The target is a transcobalamin-like C-terminal domain-containing protein from Lactobacillales. Its site consists of beta strands and neighbouring loops, where exposed aromatic and aliphatic side chains lie among polar and charged ones.

Target sequence: MNKGFKTGFLALVALLLVACSQGGDQAPSSKVQKADHQVRLIVKEDTNTIDEKVSFDKGDTVLEVLKDNYEVKEKAGFITAIDGIEQDTKANKYWLFKVNGKMAEKGANQITVKDGDKIEFYQDVLN

The binder is a helical minibinder of 84 residues that meets the site mainly through its second helix.

Starting sequence: SKSEVILNLLKLAKGNTDPEEVPKFLTAIVSELLELNEEQPDNLLIKELHDAFSDFFDMKTDDPEIQAKLINRGLSIMEKVLAQ

Co-folded model of the target and the binder:
Amino acid sequence: MNKGFKTGFLALVALLLVACSQGGDQAPSSKVQKADHQVRLIVKEDTNTIDEKVSFDKGDTVLEVLKDNYEVKEKAGFITAIDGIEQDTKANKYWLFKVNGKMAEKGANQITVKDGDKIEFYQDVLN
Amino acid sequence: SKSEVILNLLKLAKGNTDPEEVPKFLTAIVSELLELNEEQPDNLLIKELHDAFSDFFDMKTDDPEIQAKLINRGLSIMEKVLAQ
Repeated sequence: MNKGFKTGFLALVALLLVACSQGGDQAPSSKVQKADHQVRLIVKEDTNTIDEKVSFDKGDTVLEVLKDNYEVKEKAGFITAIDGIEQDTKANKYWLFKVNGKMAEKGANQITVKDGDKIEFYQDVLN
Repeated sequence: SKSEVILNLLKLAKGNTDPEEVPKFLTAIVSELLELNEEQPDNLLIKELHDAFSDFFDMKTDDPEIQAKLINRGLSIMEKVLAQ
């Protein structure tokens, strides 16, 4: 159940005519604005690479930034799916991430981001 | 089985000398251990290895001797788990 989402819906009314706006939360712009607190968030989804600067709140972790911009499955900060693209343990294919070009050796929930960080999420097949 | 997946990842990590690659294996191993520990919460060997990997990640180290010690401990524990 999404919190806060239900307040207007019981009114029922003309919201049906504007239904197009509820699906998006205007997602691309909710975190993208001219702020001092920005990171470069790169997510390689199969053949697509999404490379955007996104805003963050002071104290946010890598995991929080990722979850604010993508649908994420994780356990204890270790990512198992992004936007429904799951890891494949039978193929030794796992979600990994780098911070500023260095392979992260912590869960995404244990790394606080700072202004100007580059964060890259990708799948790799381990041989 | 998940135990076999973890054992295989440990073997691959042990054979790898690339400092950029070993962390990828350790990340995959802890991800699998988290799930295995949930599946078998009463298996003390799995809990021991899960906790050892957790402690390693909290140390924030890339020391290859510490990594090798963890990998060797993991191999030993997972062989015992598979013998259960």

The structures and the effect of every mutation come from computed predictions, not from measurement. Each step makes one mutation in the reference, meaning the best design so far, and is compared with it.

With the starting design as the baseline, N16K raises predicted affinity for the target. The binder's Asn16, in the loop after helix 1, has no steady partner, whereas Lys16 hydrogen-bonds to the backbone of the target's Asn127. Lysine's longer reach probably makes this bond possible. Although the binder's Lys60 loses touch with the target's Lys106, the variant becomes the reference.

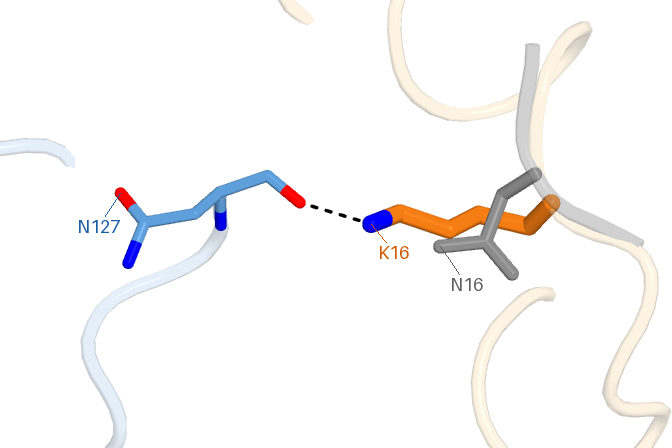
N16K beside the target's Asn127, with the old side chain in gray, the new one in orange and the target's residue in blue. Throughout, dashed lines are the polar contacts of just the one model drawn; the discussion ignores those that don't recur across predictions.

The binder bearing K24L is predicted to stick to the target far worse than the reference. Lys24, on binder helix 2, lies against the target's Leu96, Met103 and Leu126 and forms a salt bridge with its Asp124. With leucine, the binder cannot be placed on the target with confidence. This spot appears to need both parts of lysine, the hydrocarbon stem and the charged tip, so Lys24 stays.

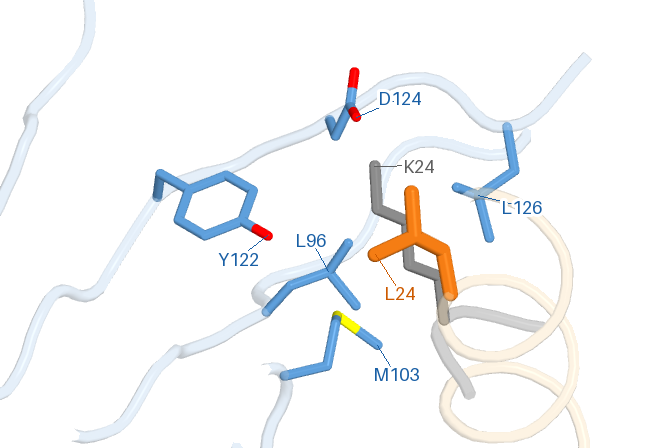
K24L among the target's Leu96, Met103, Tyr122, Asp124 and Leu126.

In the predictions, V30M seems to help binding a great deal. Both valine and methionine at this helix 2 position touch the target's Phe78, but the longer, flexible methionine may fit the ring more closely. The binder's neighbouring Ser31 also gains a hydrogen bond to the target's Gln87, which may contribute. Met30 is carried forward with Lys16.

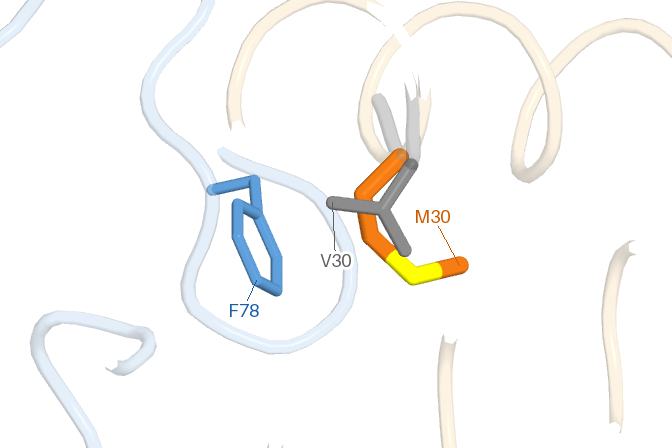
V30M next to the target's Phe78.

Relative to the new reference, L34Y sharply lowers modelled affinity. Leu34, further along binder helix 2, rests against the target's Lys75, Ala76 and Phe78, and tyrosine keeps only Ala76. Amid other rearrangements, the binder's Phe57 leaves the target's Phe78, and its Ser31 and Asp58 lose their hydrogen bonds to the target's Gln87 and Gln110. The ring is probably too bulky to sit here without disturbing the interface, and Leu34 is retained.

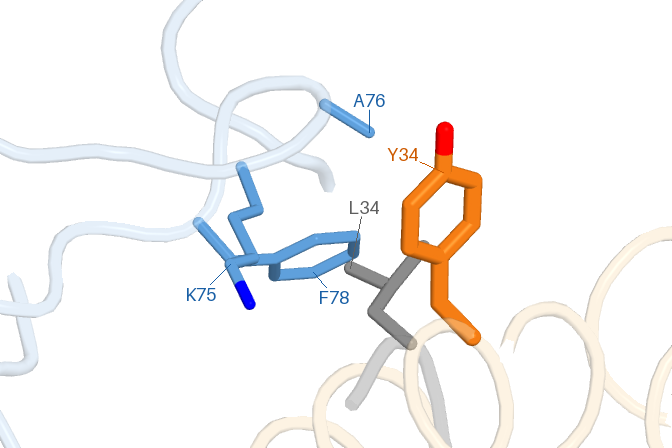
L34Y with the target's Lys75, Ala76 and Phe78.

The binder bearing K16E is expected to hold the target less well than the reference. The loop loses its hydrogen bond to the backbone of the target's Asn127, and glutamate finds no lasting contact in its place. A carboxylate cannot donate a hydrogen bond as lysine does, which likely explains the loss. The binder's Glu21 also ends up near the like charge of the target's Asp124. Lys16 remains.

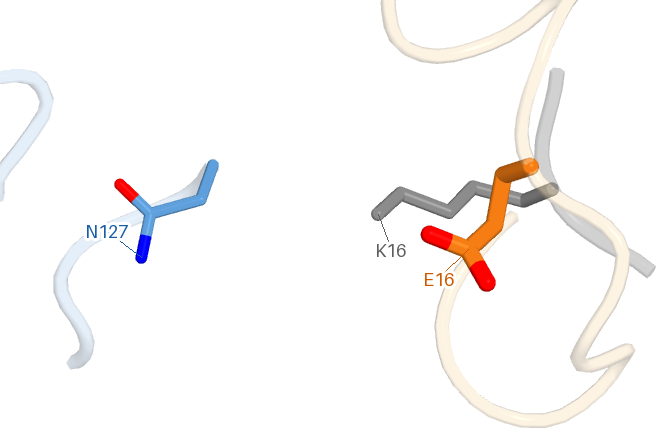
K16E near the target's Asn127.

E32K seems to hurt predicted binding badly. Glu32, on binder helix 2, touches the target's Thr89 and Tyr94 and hydrogen-bonds to the tyrosine. Lysine still touches both but bonds to Thr89 instead. This suggests that an acceptor for the Tyr94 hydroxyl matters, though the positive charge could also be unwelcome. The reference keeps Glu32.

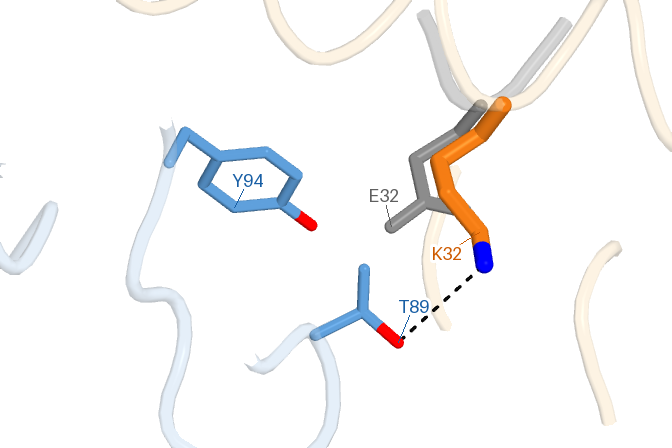
E32K beside the target's Thr89 and Tyr94.

Against the reference, K60Y keeps computed affinity at about baseline. Lys60, in the binder loop after helix 3, leans on the target's Lys106, while tyrosine leans on the adjacent Glu105. One contact is apparently traded for another of similar worth, and the mutation is not adopted.

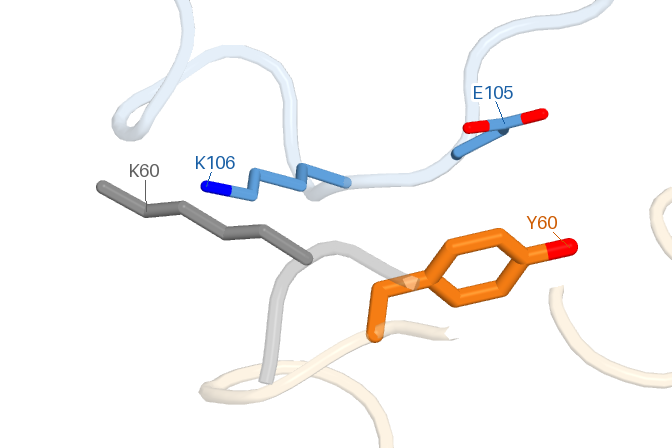
K60Y with the target's Glu105 and Lys106.

The binder bearing F25L is modelled as sticking less well than the reference. At this helix 2 position, both side chains touch the target's Leu126, so the contacts do not explain the drop. The broader phenylalanine ring may cover that leucine better or support the binder's own fold. Phe25 stays.

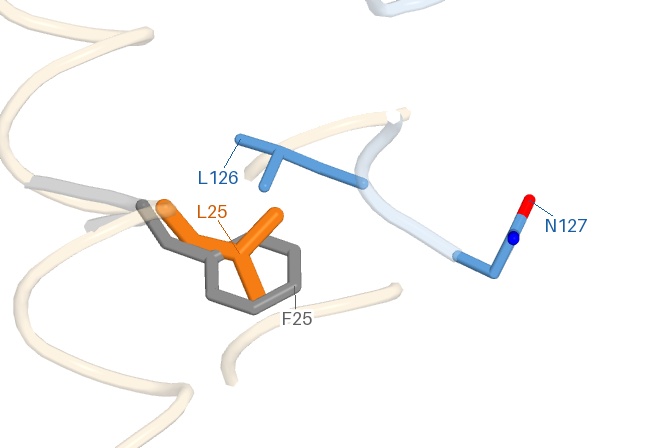
F25L near the target's Leu126 and Asn127.

M30Y appears to hurt predicted binding. Tyrosine still meets the target's Phe78, as methionine does, but the binder's Phe57 loses contact with the target's Lys106. Since valine, methionine and tyrosine all reach Phe78, methionine's advantage probably lies in shape: it can bend to fit where a short branched chain or a rigid ring cannot. Met30 is kept.

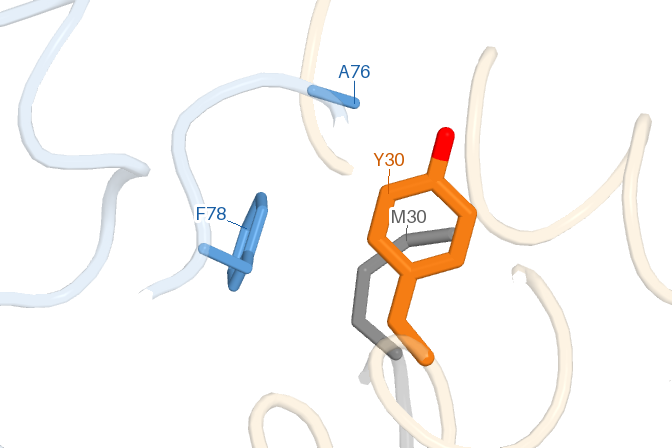
M30Y beside the target's Ala76 and Phe78.

With the reference as the baseline, L34A greatly lowers predicted affinity. Alanine keeps the contact with the target's Lys75 but no longer reaches its Ala76 or Phe78, and a new contact between the binder's Glu35 and that lysine does not compensate. Together with the tyrosine result, this points to a space suited to a medium-sized aliphatic side chain. Leu34 again stays.

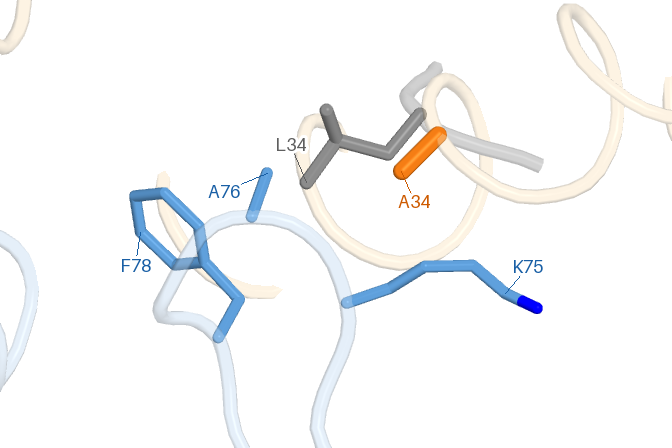
L34A with the target's Lys75, Ala76 and Phe78.

The binder bearing K60G is predicted to stick to the target far better than the reference. Where the binder's Lys60 lies against the target's Lys106, glycine only grazes that residue and Glu105, and the binder's Pro23 also loses its contact with Glu105. The contacts alone do not account for the gain. Separating two positive charges may help, but tyrosine removes the charge too without benefit, so glycine's small size or backbone freedom is a likelier cause. Gly60 joins Lys16 and Met30 in the reference.

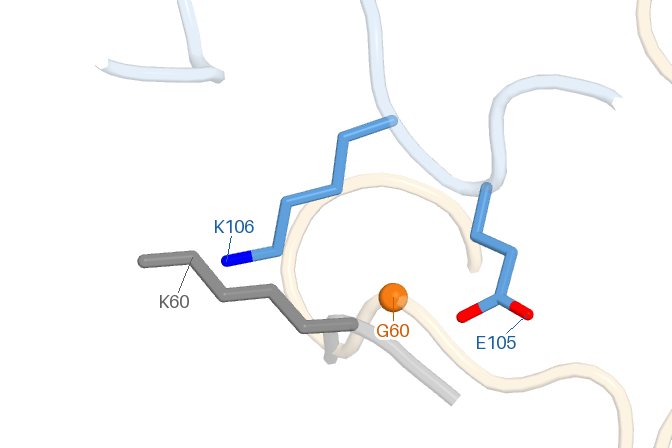
K60G near the target's Glu105 and Lys106.

T17K seems not to matter for modelled binding. Neither threonine nor lysine makes a stable contact with the target from this loop position, even though it is next to the binder's Lys16. Positive charge in this loop appears useful only where it reaches a partner. Thr17 is left in place.

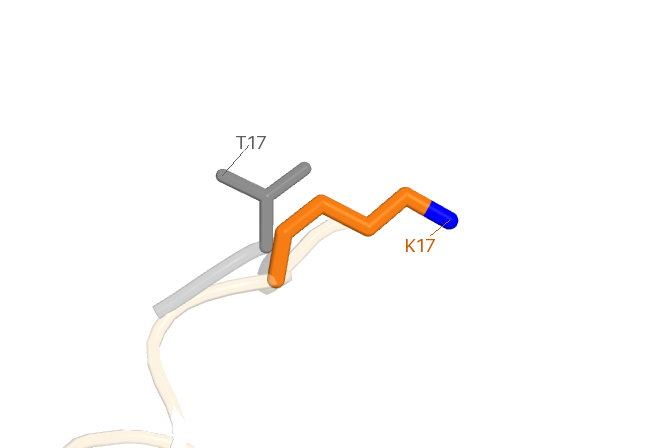
T17K, with no target residue close enough to be drawn.

Compared with the reference, D62S leaves expected affinity about level. Asp62, in the binder loop after helix 3, touches the target's Lys102 and Glu105, forming a salt bridge with the first while sitting near the like charge of the second. Serine replaces all this with a hydrogen bond to Glu105. Losing an attraction and a repulsion together plausibly evens out, and Asp62 remains.

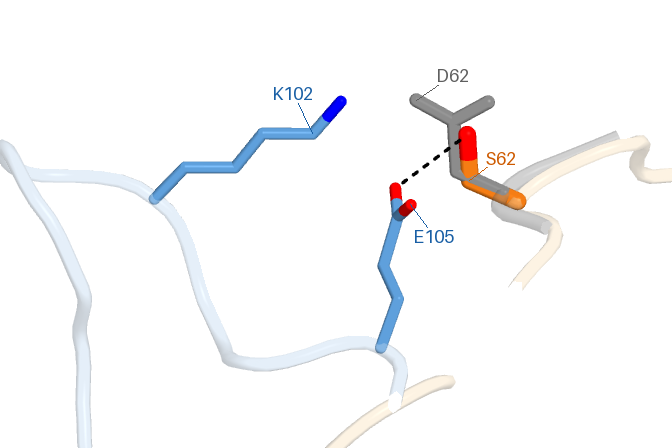
D62S beside the target's Lys102 and Glu105.

The binder bearing E32N is predicted to hold the target about as well as the reference. Asparagine gives up glutamate's packing against the target's Thr89 and Tyr94 but preserves the hydrogen bond to Tyr94. That bond therefore looks more important than the packing or the negative charge. The reference is unchanged.

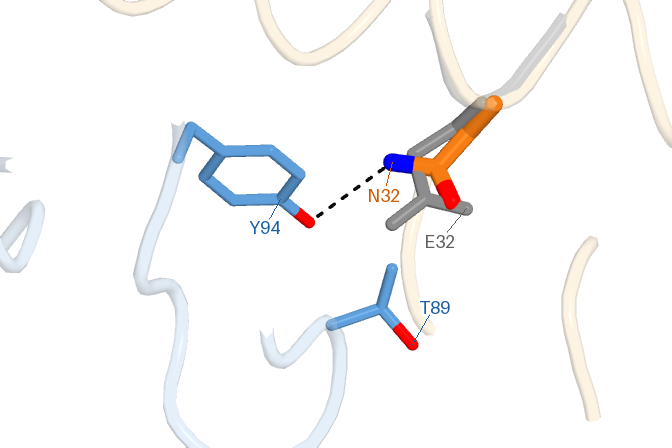
E32N with the target's Thr89 and Tyr94.

E32D seems to make little difference to computed binding. Although shorter than glutamate, aspartate still touches the target's Thr89 and Tyr94 and bonds to the tyrosine. Glutamate, asparagine and aspartate can all accept a hydrogen bond, which may be what separates them from lysine here. Glu32 is retained.

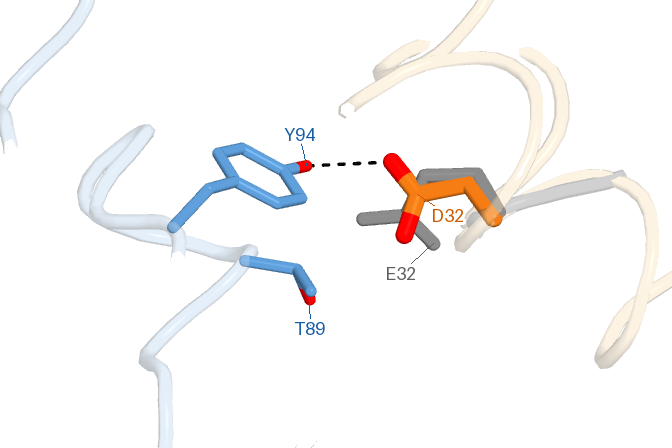
E32D next to the target's Thr89 and Tyr94.

Relative to the reference, A28F steeply lowers predicted affinity. Ala28, in the middle of binder helix 2, sits against the target's Tyr94. Phenylalanine also reaches the target's Leu96 and Leu126, but the binder shifts on the site. Its Pro23 leaves the target's Met103, and its Lys24 loses both the contact with Leu96 and the salt bridge to the target's Asp124. The ring seems to wedge the helix out of position, so Ala28 stays.

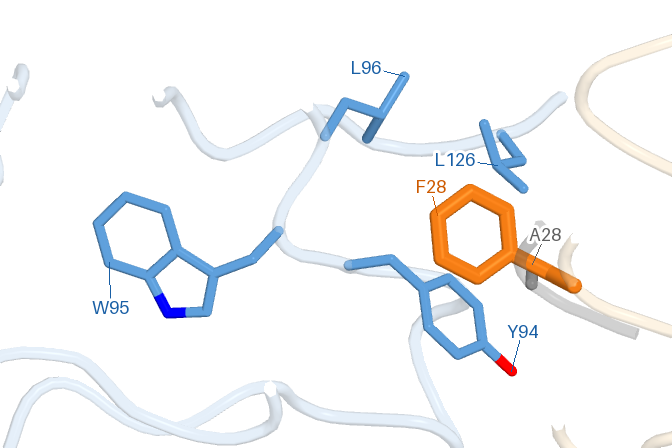
A28F among the target's Tyr94, Trp95, Leu96 and Leu126.

The binder bearing A28D is expected to stick far worse than the reference. Alanine fits against the target's Tyr94, but aspartate yields no reliable arrangement of the complex, so its contacts are unknown. A likely cause is the cost of burying a carboxylate against an aromatic and aliphatic surface. The mutation is dropped.

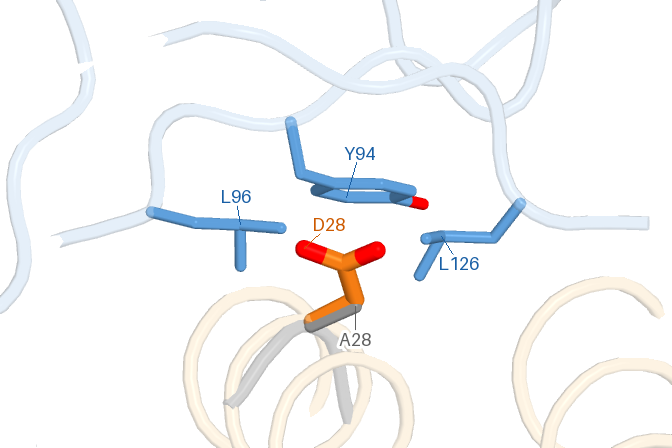
A28D laid onto the reference's pose, with the target's Tyr94, Leu96 and Leu126.

The best design of the series carries N16K, V30M and K60G. It ranks far above the start in predicted binding, and its interface is modelled with confidence.

Final sequence: SKSEVILNLLKLAKGKTDPEEVPKFLTAIMSELLELNEEQPDNLLIKELHDAFSDFFDMGTDDPEIQAKLINRGLSIMEKVLAQ

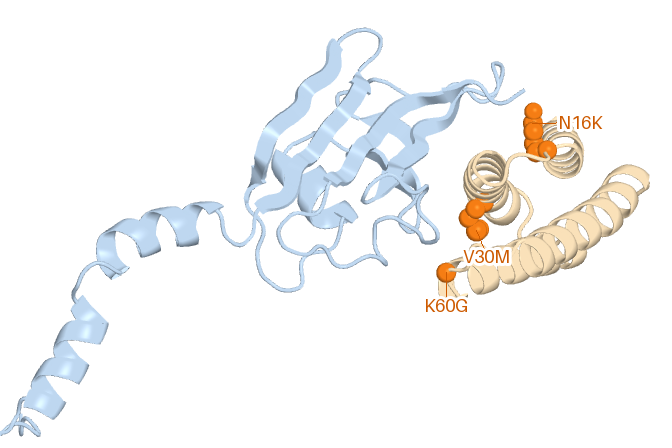
The whole final complex, with the target in pale blue, the binder in pale orange and the side chains that differ from the start as orange spheres.

The predictions favor a binder whose second helix fits closely over the target's Phe78, Tyr94, Leu96 and Leu126. On that helix, they favor lysine at 24 to cross the hydrophobic surface and pair with the target's Asp124, phenylalanine over leucine at 25, and a small nonpolar alanine at 28. Around the target's Phe78, they prefer flexible methionine at binder position 30 and medium-sized leucine at 34. Binder position 32 does best with a hydrogen-bond acceptor for the target's Tyr94, and glutamate, aspartate and asparagine serve about equally.

In the binder's loops, the predictions favor lysine at 16, reaching the backbone of the target's Asn127, and glycine at 60, while positions 17 and 62 tolerate the mutations tried. They count against replacing the charge at 24 with leucine, bulk or negative charge at 28, valine or tyrosine at 30, lysine at 32, a much larger or smaller side chain at 34, and glutamate at 16.